# Reading a minibinder's interface with RuvC, one replacement at a time

The binder covers a mostly helical surface of RuvC, the bacterial enzyme that cuts Holliday junctions. Nonpolar side chains and a short loop lie there among polar and positively charged groups.

Target sequence: MTIILGIDPGSRRTGYGVIRVEGNRHIYLTSGYLDLTSYPACERLRQIFLGLQQLIQSYRPQEAAIEQIFMHENPNSALKLGQARGAAIVALDMPVTEYSARQVKKSVVGIGAANKEQVQYMVKRLLNLSGSLQPDAADALAVALCHAHARNLRNKGVTFR

Starting binder, 80 residues: EEEEEAIFTAEELKEIFENNPDDPIYLRYAAIIALDLNGPLDDEEREFFKAFSSDELDESDVEIAKKIFKKYFAEIKANQ

Predicted starting complex, target first:
């Protein structure tokens, strides 16, 4: 039984999702997002750190997964996203595995170029969720599900790509 | 009357179904999508998917998933 924390880092909103893996079952525990826009810019990294530490205290995940960022498409946005990602990693203090957006989409949907709606759809079906699911939360849950799949393949000696 | 837009095209479902043949998780995904979009499962199909796990799929499970997908894929394609 393993609890996995998935993180979708964002400079305005940082998504989180927590699942429990029991054998081959993936059980939803919680999801949401940290709203950084309600804080002054100088406080946002601290709020990521504190918010994730509180989440860790509540759910005690053993493993964490985070989405890689794209470099050089928009330097200012990439810098802010990298800072948010760094704050999240520091808060975690546990093994962290990185996944590209393509890896997450292929793992959760079966299409590396899947759109956001397809990701949300599959996350809800895979975790048996009804109702609305906030987009940042859905993305973070997708990262957690991707990690669950990748760790299972690794345990069986199969290369995850 | 339902006003849902198709979230997956027939081509996308085929792509998912034919994705990585060494990782049966994608057969599970294609079957789930096909069944969810086409309406109620029969009792046998429902029990199969309640127990369905990508980590424990043997050749028998893979063949069952393929049969279910093929059954519903034709209906999805005809409706798109």
């Amino acid at each position: 039984m393993t609890i996995i924390l998935g993180i979708d880092p964002g400079s305005r909103r940082t998504g989180y999702g927590v699942i429990r893996v029991e054998g081959n079952r993936h059980i939803y525990l919680t999801s949401g997002y940290l709203d950084l826009t309600s804080y002054p810019a100088c406080e946002r990294l601290r709020q990521i750190f504190l918010g994730l530490q509180q989440l860790i205290q509540s759910y005690r995940p053993q493993e964490a997964a985070i989405e890689q960022i794209f470099m050089h498409e928009n330097p200012n946005s990439a810098l802010k996203l990298g800072q948010a990602r760094g704050a999240a990693i520091v808060a975690l203090d546990m093994p962290v595995t990185e996944y590209s957006a393509r890896q997450v989409k292929k793992s959760v949907v079966g299409i590396g170029a899947a759109n956001k709606e397809q990701v949300q759809y599959m996350v809800k079906r895979l975790l048996n969720l009804s109702g609305s699911l906030q987009p940042d939360a859905a993305d973070a849950l997708a990262v957690a599900l991707c990690h669950a799949h990748a760790r299972n393949l690794r345990n069986k000696g199969v290369t995850f790509r | 009357e339902e006003e849902e837009e198709a979230i997956f095209t027939a081509e996308e479902l085929k792509e998912i179904f034919e994705n990585n043949p060494d990782d049966p998780i994608y057969l599970r995904y294609a079957a789930i999508i096909a069944l969810d979009l086409n309406g109620p499962l029969d009792d046998e199909e429902r029990e199969f998917f309640k127990a369905f796990s990508s980590d424990e799929l043997d050749e028998s499970d893979v063949e069952i998933a393929k049969k279910i997908f093929k059954k519903y894929f034709a209906e999805i394609k005809a409706n798109q």

Every structure and binding effect described here is computed, and none is measured. Each step modifies the best design so far and is judged against it. Replacements are always in the binder, and they carry forward only where stated.

## Step 1: E15T

Q: What happens when threonine replaces this glutamate in helix 1?

A: The binder is predicted to bind more weakly. E15 only grazes target I111, yet the variant has no reliable placement. So slight a contact does not explain the loss, though threonine's poorer fit in helices might.

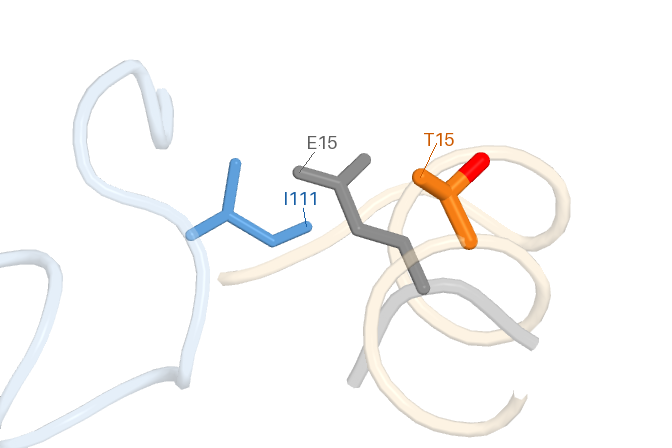
E15T beside target I111, with the old side chain gray, the new one orange and target residues blue. Dashes in these pictures mark polar contacts in a single prediction; the text follows the consensus of the predictions, so the two can differ.

## Step 2: E56Q

Q: What follows from swapping a loop glutamate for its neutral amide?

A: Predicted binding is tighter, and E56Q is kept. E56 has no steady partner, whereas Q56 rests against target N24, which binder D55 stops touching. Removing the charge may help this acidic loop settle.

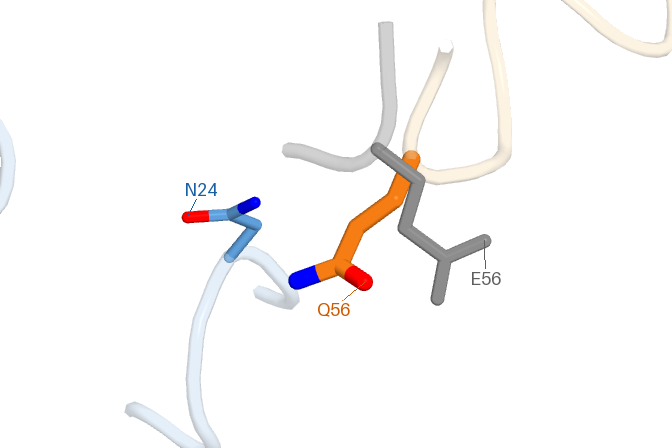
E56Q near target N24.

## Step 3: Y26F and I32R

Q: What if helix 2 loses a hydroxyl and gains an arginine?

A: The variant is predicted to bind far more weakly. Beforehand, Y26 hydrogen-bonds to the backbone of target K106 and touches G110 and H149, while I32 lies against target R125. Afterward, no dependable pose emerges. Repulsion between the arginines is plausible, but neither replacement is tested alone.

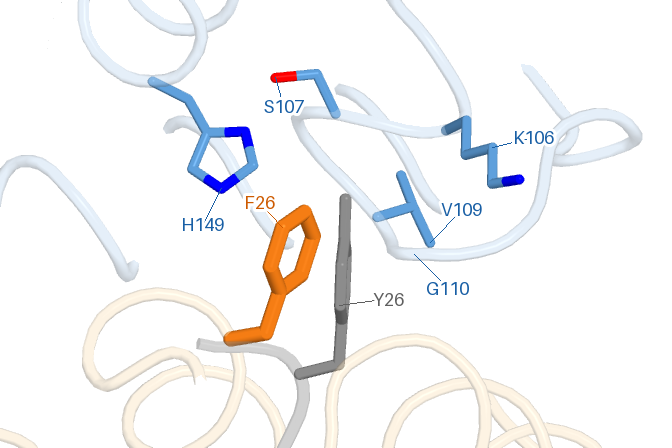
Y26F with target K106, G110 and H149.

## Step 4: I32V

Q: How does the binder fare with one carbon fewer at this helix 2 position?

A: Modelled binding is much weaker. I32 packs against target R125, and with valine the binder's position becomes uncertain. Isoleucine's extra reach probably helps it meet the arginine's nonpolar stem.

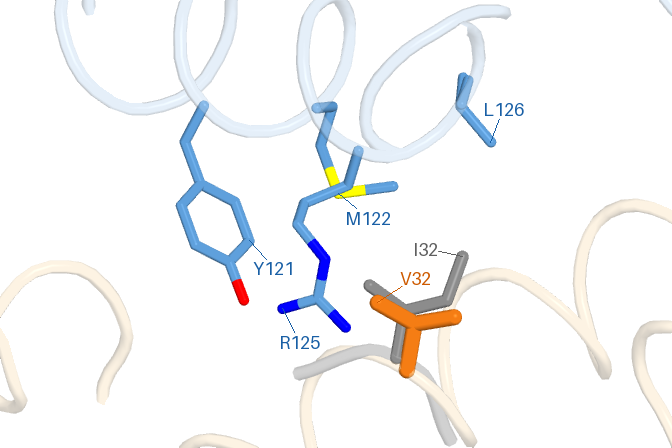
I32V with target Y121, M122, R125 and L126.

## Step 5: E12M

Q: What does methionine do in place of this helix 1 glutamate?

A: It greatly weakens predicted binding. E12 leans on target I111 and hydrogen-bonds to Q118, whereas the variant finds no convincing fit. Methionine cannot reproduce a carboxylate's hydrogen bonding, which may be the reason.

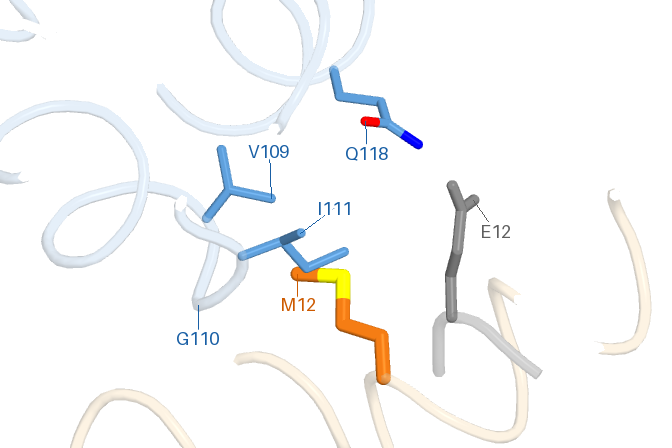
E12M beside target I111 and Q118.

## Step 6: Y26L and Y29T

Q: What happens when both tyrosines of helix 2 become smaller residues?

A: The design is predicted to bind more tightly, and both replacements carry forward. L26 still touches target G110 and H149 but gives up the hydrogen bond to K106. T29 retains target V109 and M122, losing V108, L126 and S107, including a bond to the S107 backbone.

Elsewhere, binder D23 meets target H149 and binder R28 meets target L126, while binder D36 stops packing against target Y121. Smaller side chains may let the helix seat differently, although their separate contributions are unknown.

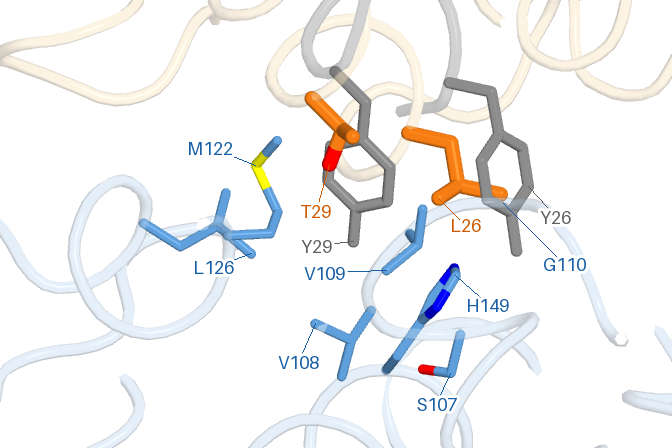
Y26L and Y29T among target S107, V109, G110, M122 and H149.

## Step 7: F8S

Q: What comes of exchanging a loop phenylalanine for serine?

A: Binding is expected to be far weaker. F8 nestles among target V109, Q118, Y121 and M122, and the serine variant cannot be placed with confidence. A small polar group presumably leaves this largely nonpolar patch unfilled.

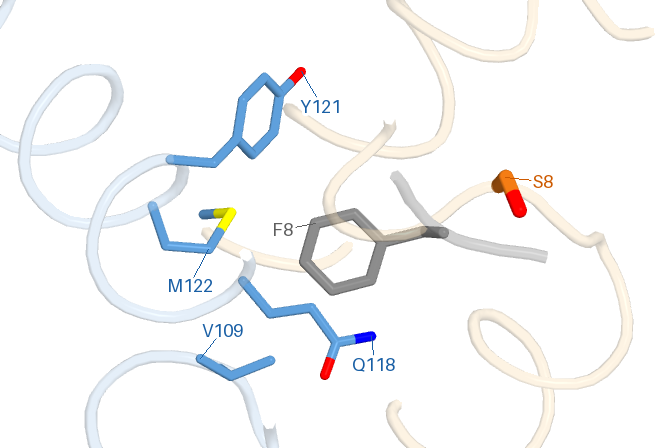
F8S amid target V109, Q118, Y121 and M122.

## Step 8: I16V

Q: How does valine compare with isoleucine in helix 1?

A: The valine variant is predicted to bind much more weakly. I16 covers target G110 and I111, while V16 yields no trustworthy complex. Because glycine has no side chain, the binder may have to supply the reach.

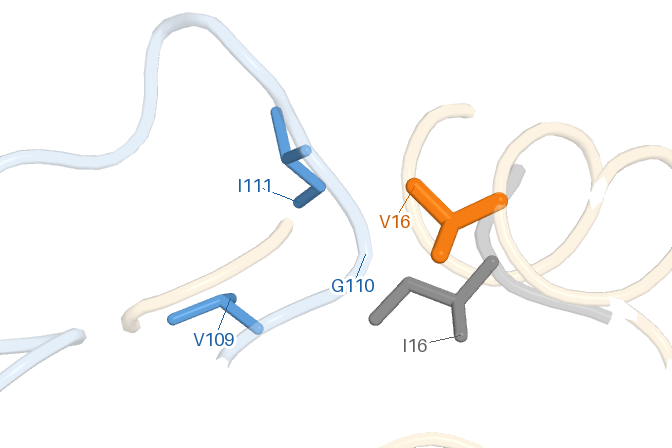
I16V next to target V109, G110 and I111.

## Step 9: I25V and R28F

Q: What if helix 2 takes a valine and a phenylalanine together?

A: Computed binding weakens sharply. I25 touches target H149 and N152, and R28 lies on target L126, but the variant has no well-defined pose. Lost reach at 25, a rigid ring at 28, or both could be responsible.

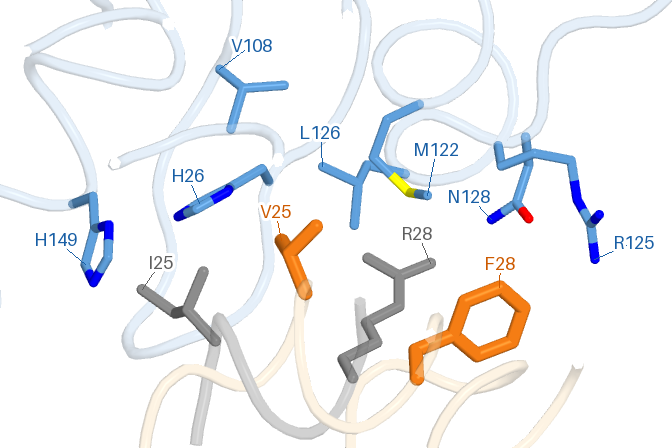
I25V and R28F near target V108, L126 and H149.

## Step 10: D36G

Q: What is the effect of glycine in place of this helix 2 aspartate?

A: The binder is predicted to hold far more weakly. D36 hydrogen-bonds to target Y121 and forms a salt bridge with R125. With glycine, the binding geometry is unresolved, probably because it offers neither interaction and tends to loosen helices.

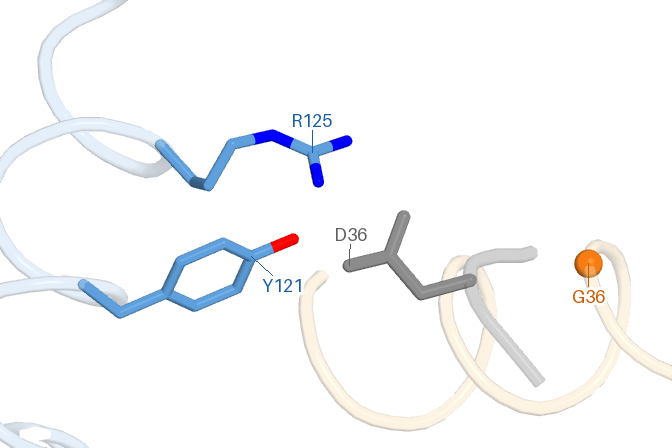
D36G with target Y121 and R125.

## Step 11: L26A and I32M

Q: How does helix 2 respond to one shorter and one more flexible side chain?

A: Predicted binding is much weaker. A26 loses leucine's contacts with target G110 and H149. M32 keeps target R125 and L126 and adds a backbone hydrogen bond to R125, but leaves M122. Binder I25 and R28 also part from target N152 and L126, respectively. The combined loss of packing seems to outweigh the new bond.

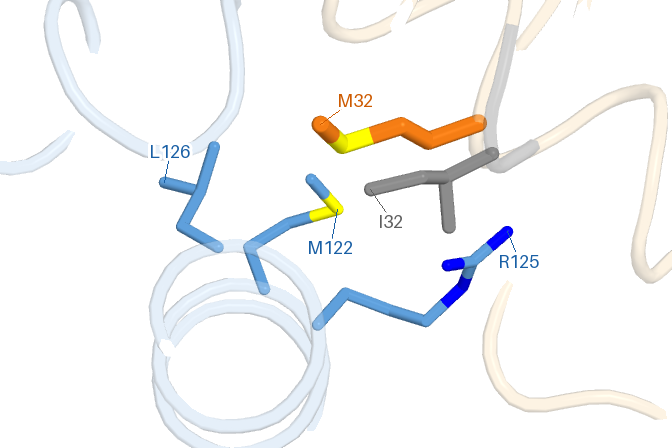
I32M beside target M122, R125 and L126.

## Step 12: Q56A

Q: What happens if the loop glutamine becomes alanine?

A: The design is expected to bind far more weakly. By now Q56 rests on target R25, and the alanine version has no reliable placement. A lone methyl group may be too short to reach that partner.

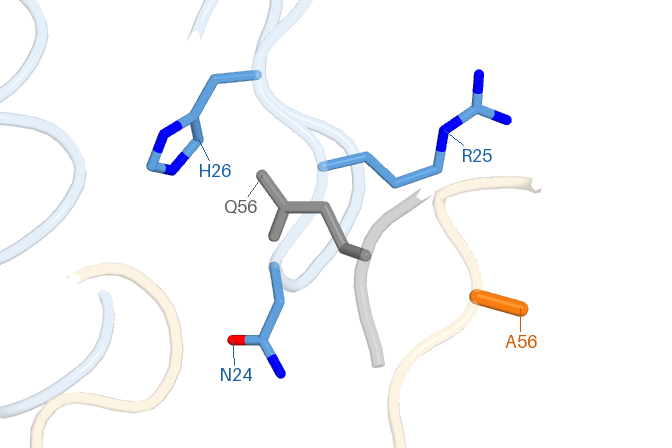
Q56A near target N24, R25 and H26.

## Step 13: D36N and Q56H

Q: What about asparagine in helix 2 together with histidine in the loop?

A: Modelled binding is far weaker. D36 engages target Y121 and R125, and Q56 touches target R25, but the variant's contacts are uncertain. Asparagine cannot form the salt bridge, a possible cause, though histidine may also contribute.

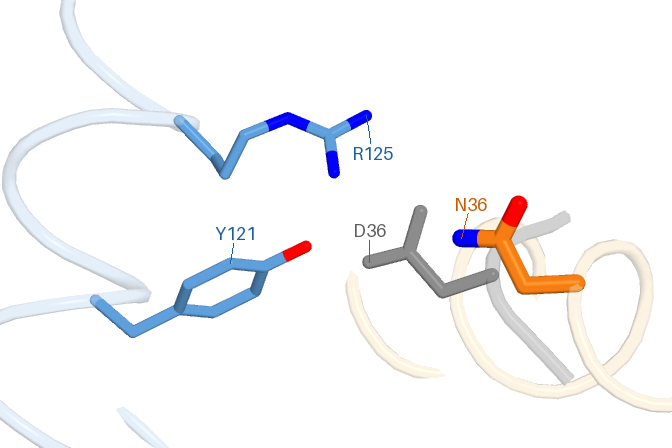
D36N beside target Y121 and R125.

## Step 14: F8I and L26R

Q: What results from a loop isoleucine paired with a helix 2 arginine?

A: The variant is predicted to bind more weakly. I8 keeps target Q118, Y121 and M122 but misses V109. R26 trades leucine's packing for a hydrogen bond to the backbone of target G110 and a place against K106, another positive charge.

The binder shifts, its D23 leaving target H149 and its I25 moving from target N152 to L153. Reduced packing and charge repulsion could both matter.

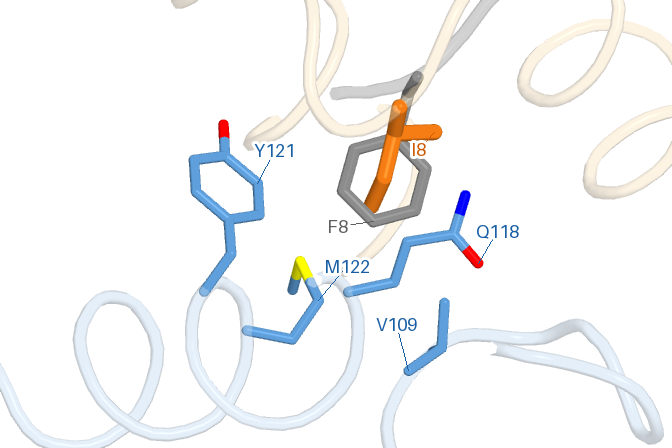
F8I among target V109, Q118, Y121 and M122.

## Step 15: E2N and I25F

Q: What do an asparagine near the N-terminus and a ring in helix 2 bring?

A: The design is predicted to bind more tightly, and both are kept. Position 2 has no steady target contact before or after. I25 touches target H149 and N152, whereas F25 spans H26, V108, L126, L145 and H149. Binder T29 also gains a hydrogen bond to the backbone of target V108. The ring plausibly fills a nonpolar hollow, but its effect is not separated from that of E2N.

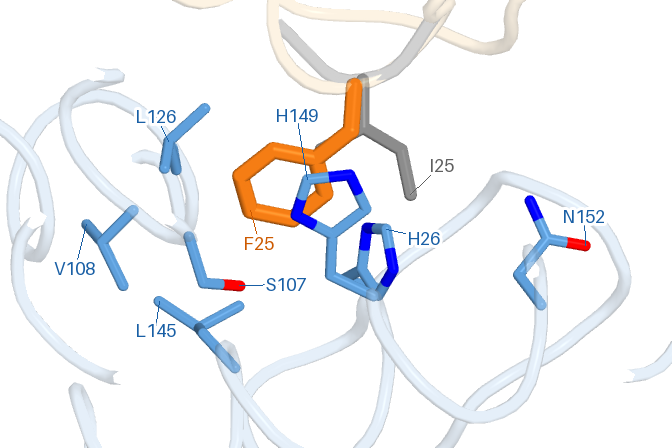
I25F with target H26, V108, L126, L145 and H149.

## Step 16: I7K and I33M

Q: What if isoleucines in a loop and in helix 2 become lysine and methionine?

A: Predicted binding is much weaker. K7 preserves the backbone hydrogen bond to target Q118 but loses the packing against Q118 and Y121. M33 touches target M122 as I33 does, and binder F25 loses target V108. Thinner packing may explain the result, with neither replacement singled out.

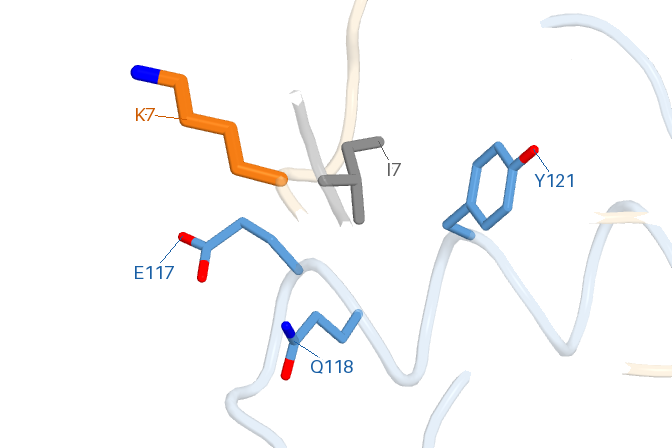
I7K near target E117, Q118 and Y121.

## What this surface wants

The best design overall carries E2N, I25F, Y26L, Y29T and E56Q. It has a confidently modelled interface and is predicted to bind far more tightly than the starting binder.

Final sequence: ENEEEAIFTAEELKEIFENNPDDPFLLRTAAIIALDLNGPLDDEEREFFKAFSSDQLDESDVEIAKKIFKKYFAEIKANQ

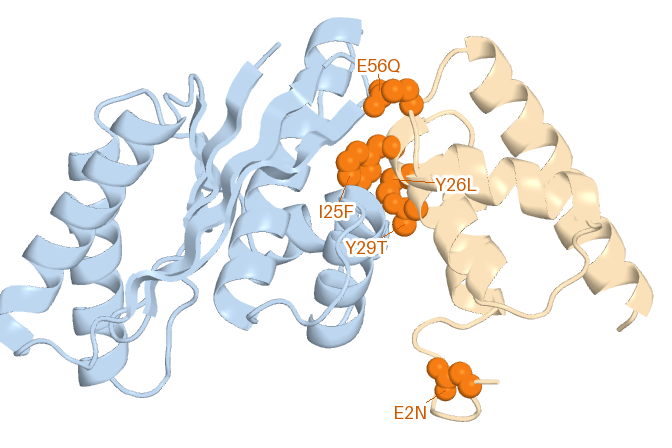
The final complex, with the target pale blue, the binder pale orange and side chains that differ from the start as orange spheres.

The predictions favor a closely fitted nonpolar center. Binder I7 and F8 cover the target around Q118 and Y121, binder I16 meets the loop at G110, and binder I32 and I33 lie over target M122. Along helix 2, the favored combination is an aromatic ring at 25, leucine at 26 and a compact threonine at 29, although each arrives as part of a pair.

Around that center, the predictions favor specific polar partners: binder E12 for target Q118, binder D36 for target Y121 and R125, and a neutral glutamine at 56 near target N24 and R25. Binder D23 and R28 add hydrogen bonds to target H149 and the L126 backbone, respectively.

The predictions argue against shortening the side chains at 8, 16, 32 or 56, removing the carboxylates at 12 or 36, and placing threonine at 15. Positive charges at 7, 26 and 32 also look unfavorable, though that evidence comes only from paired replacements.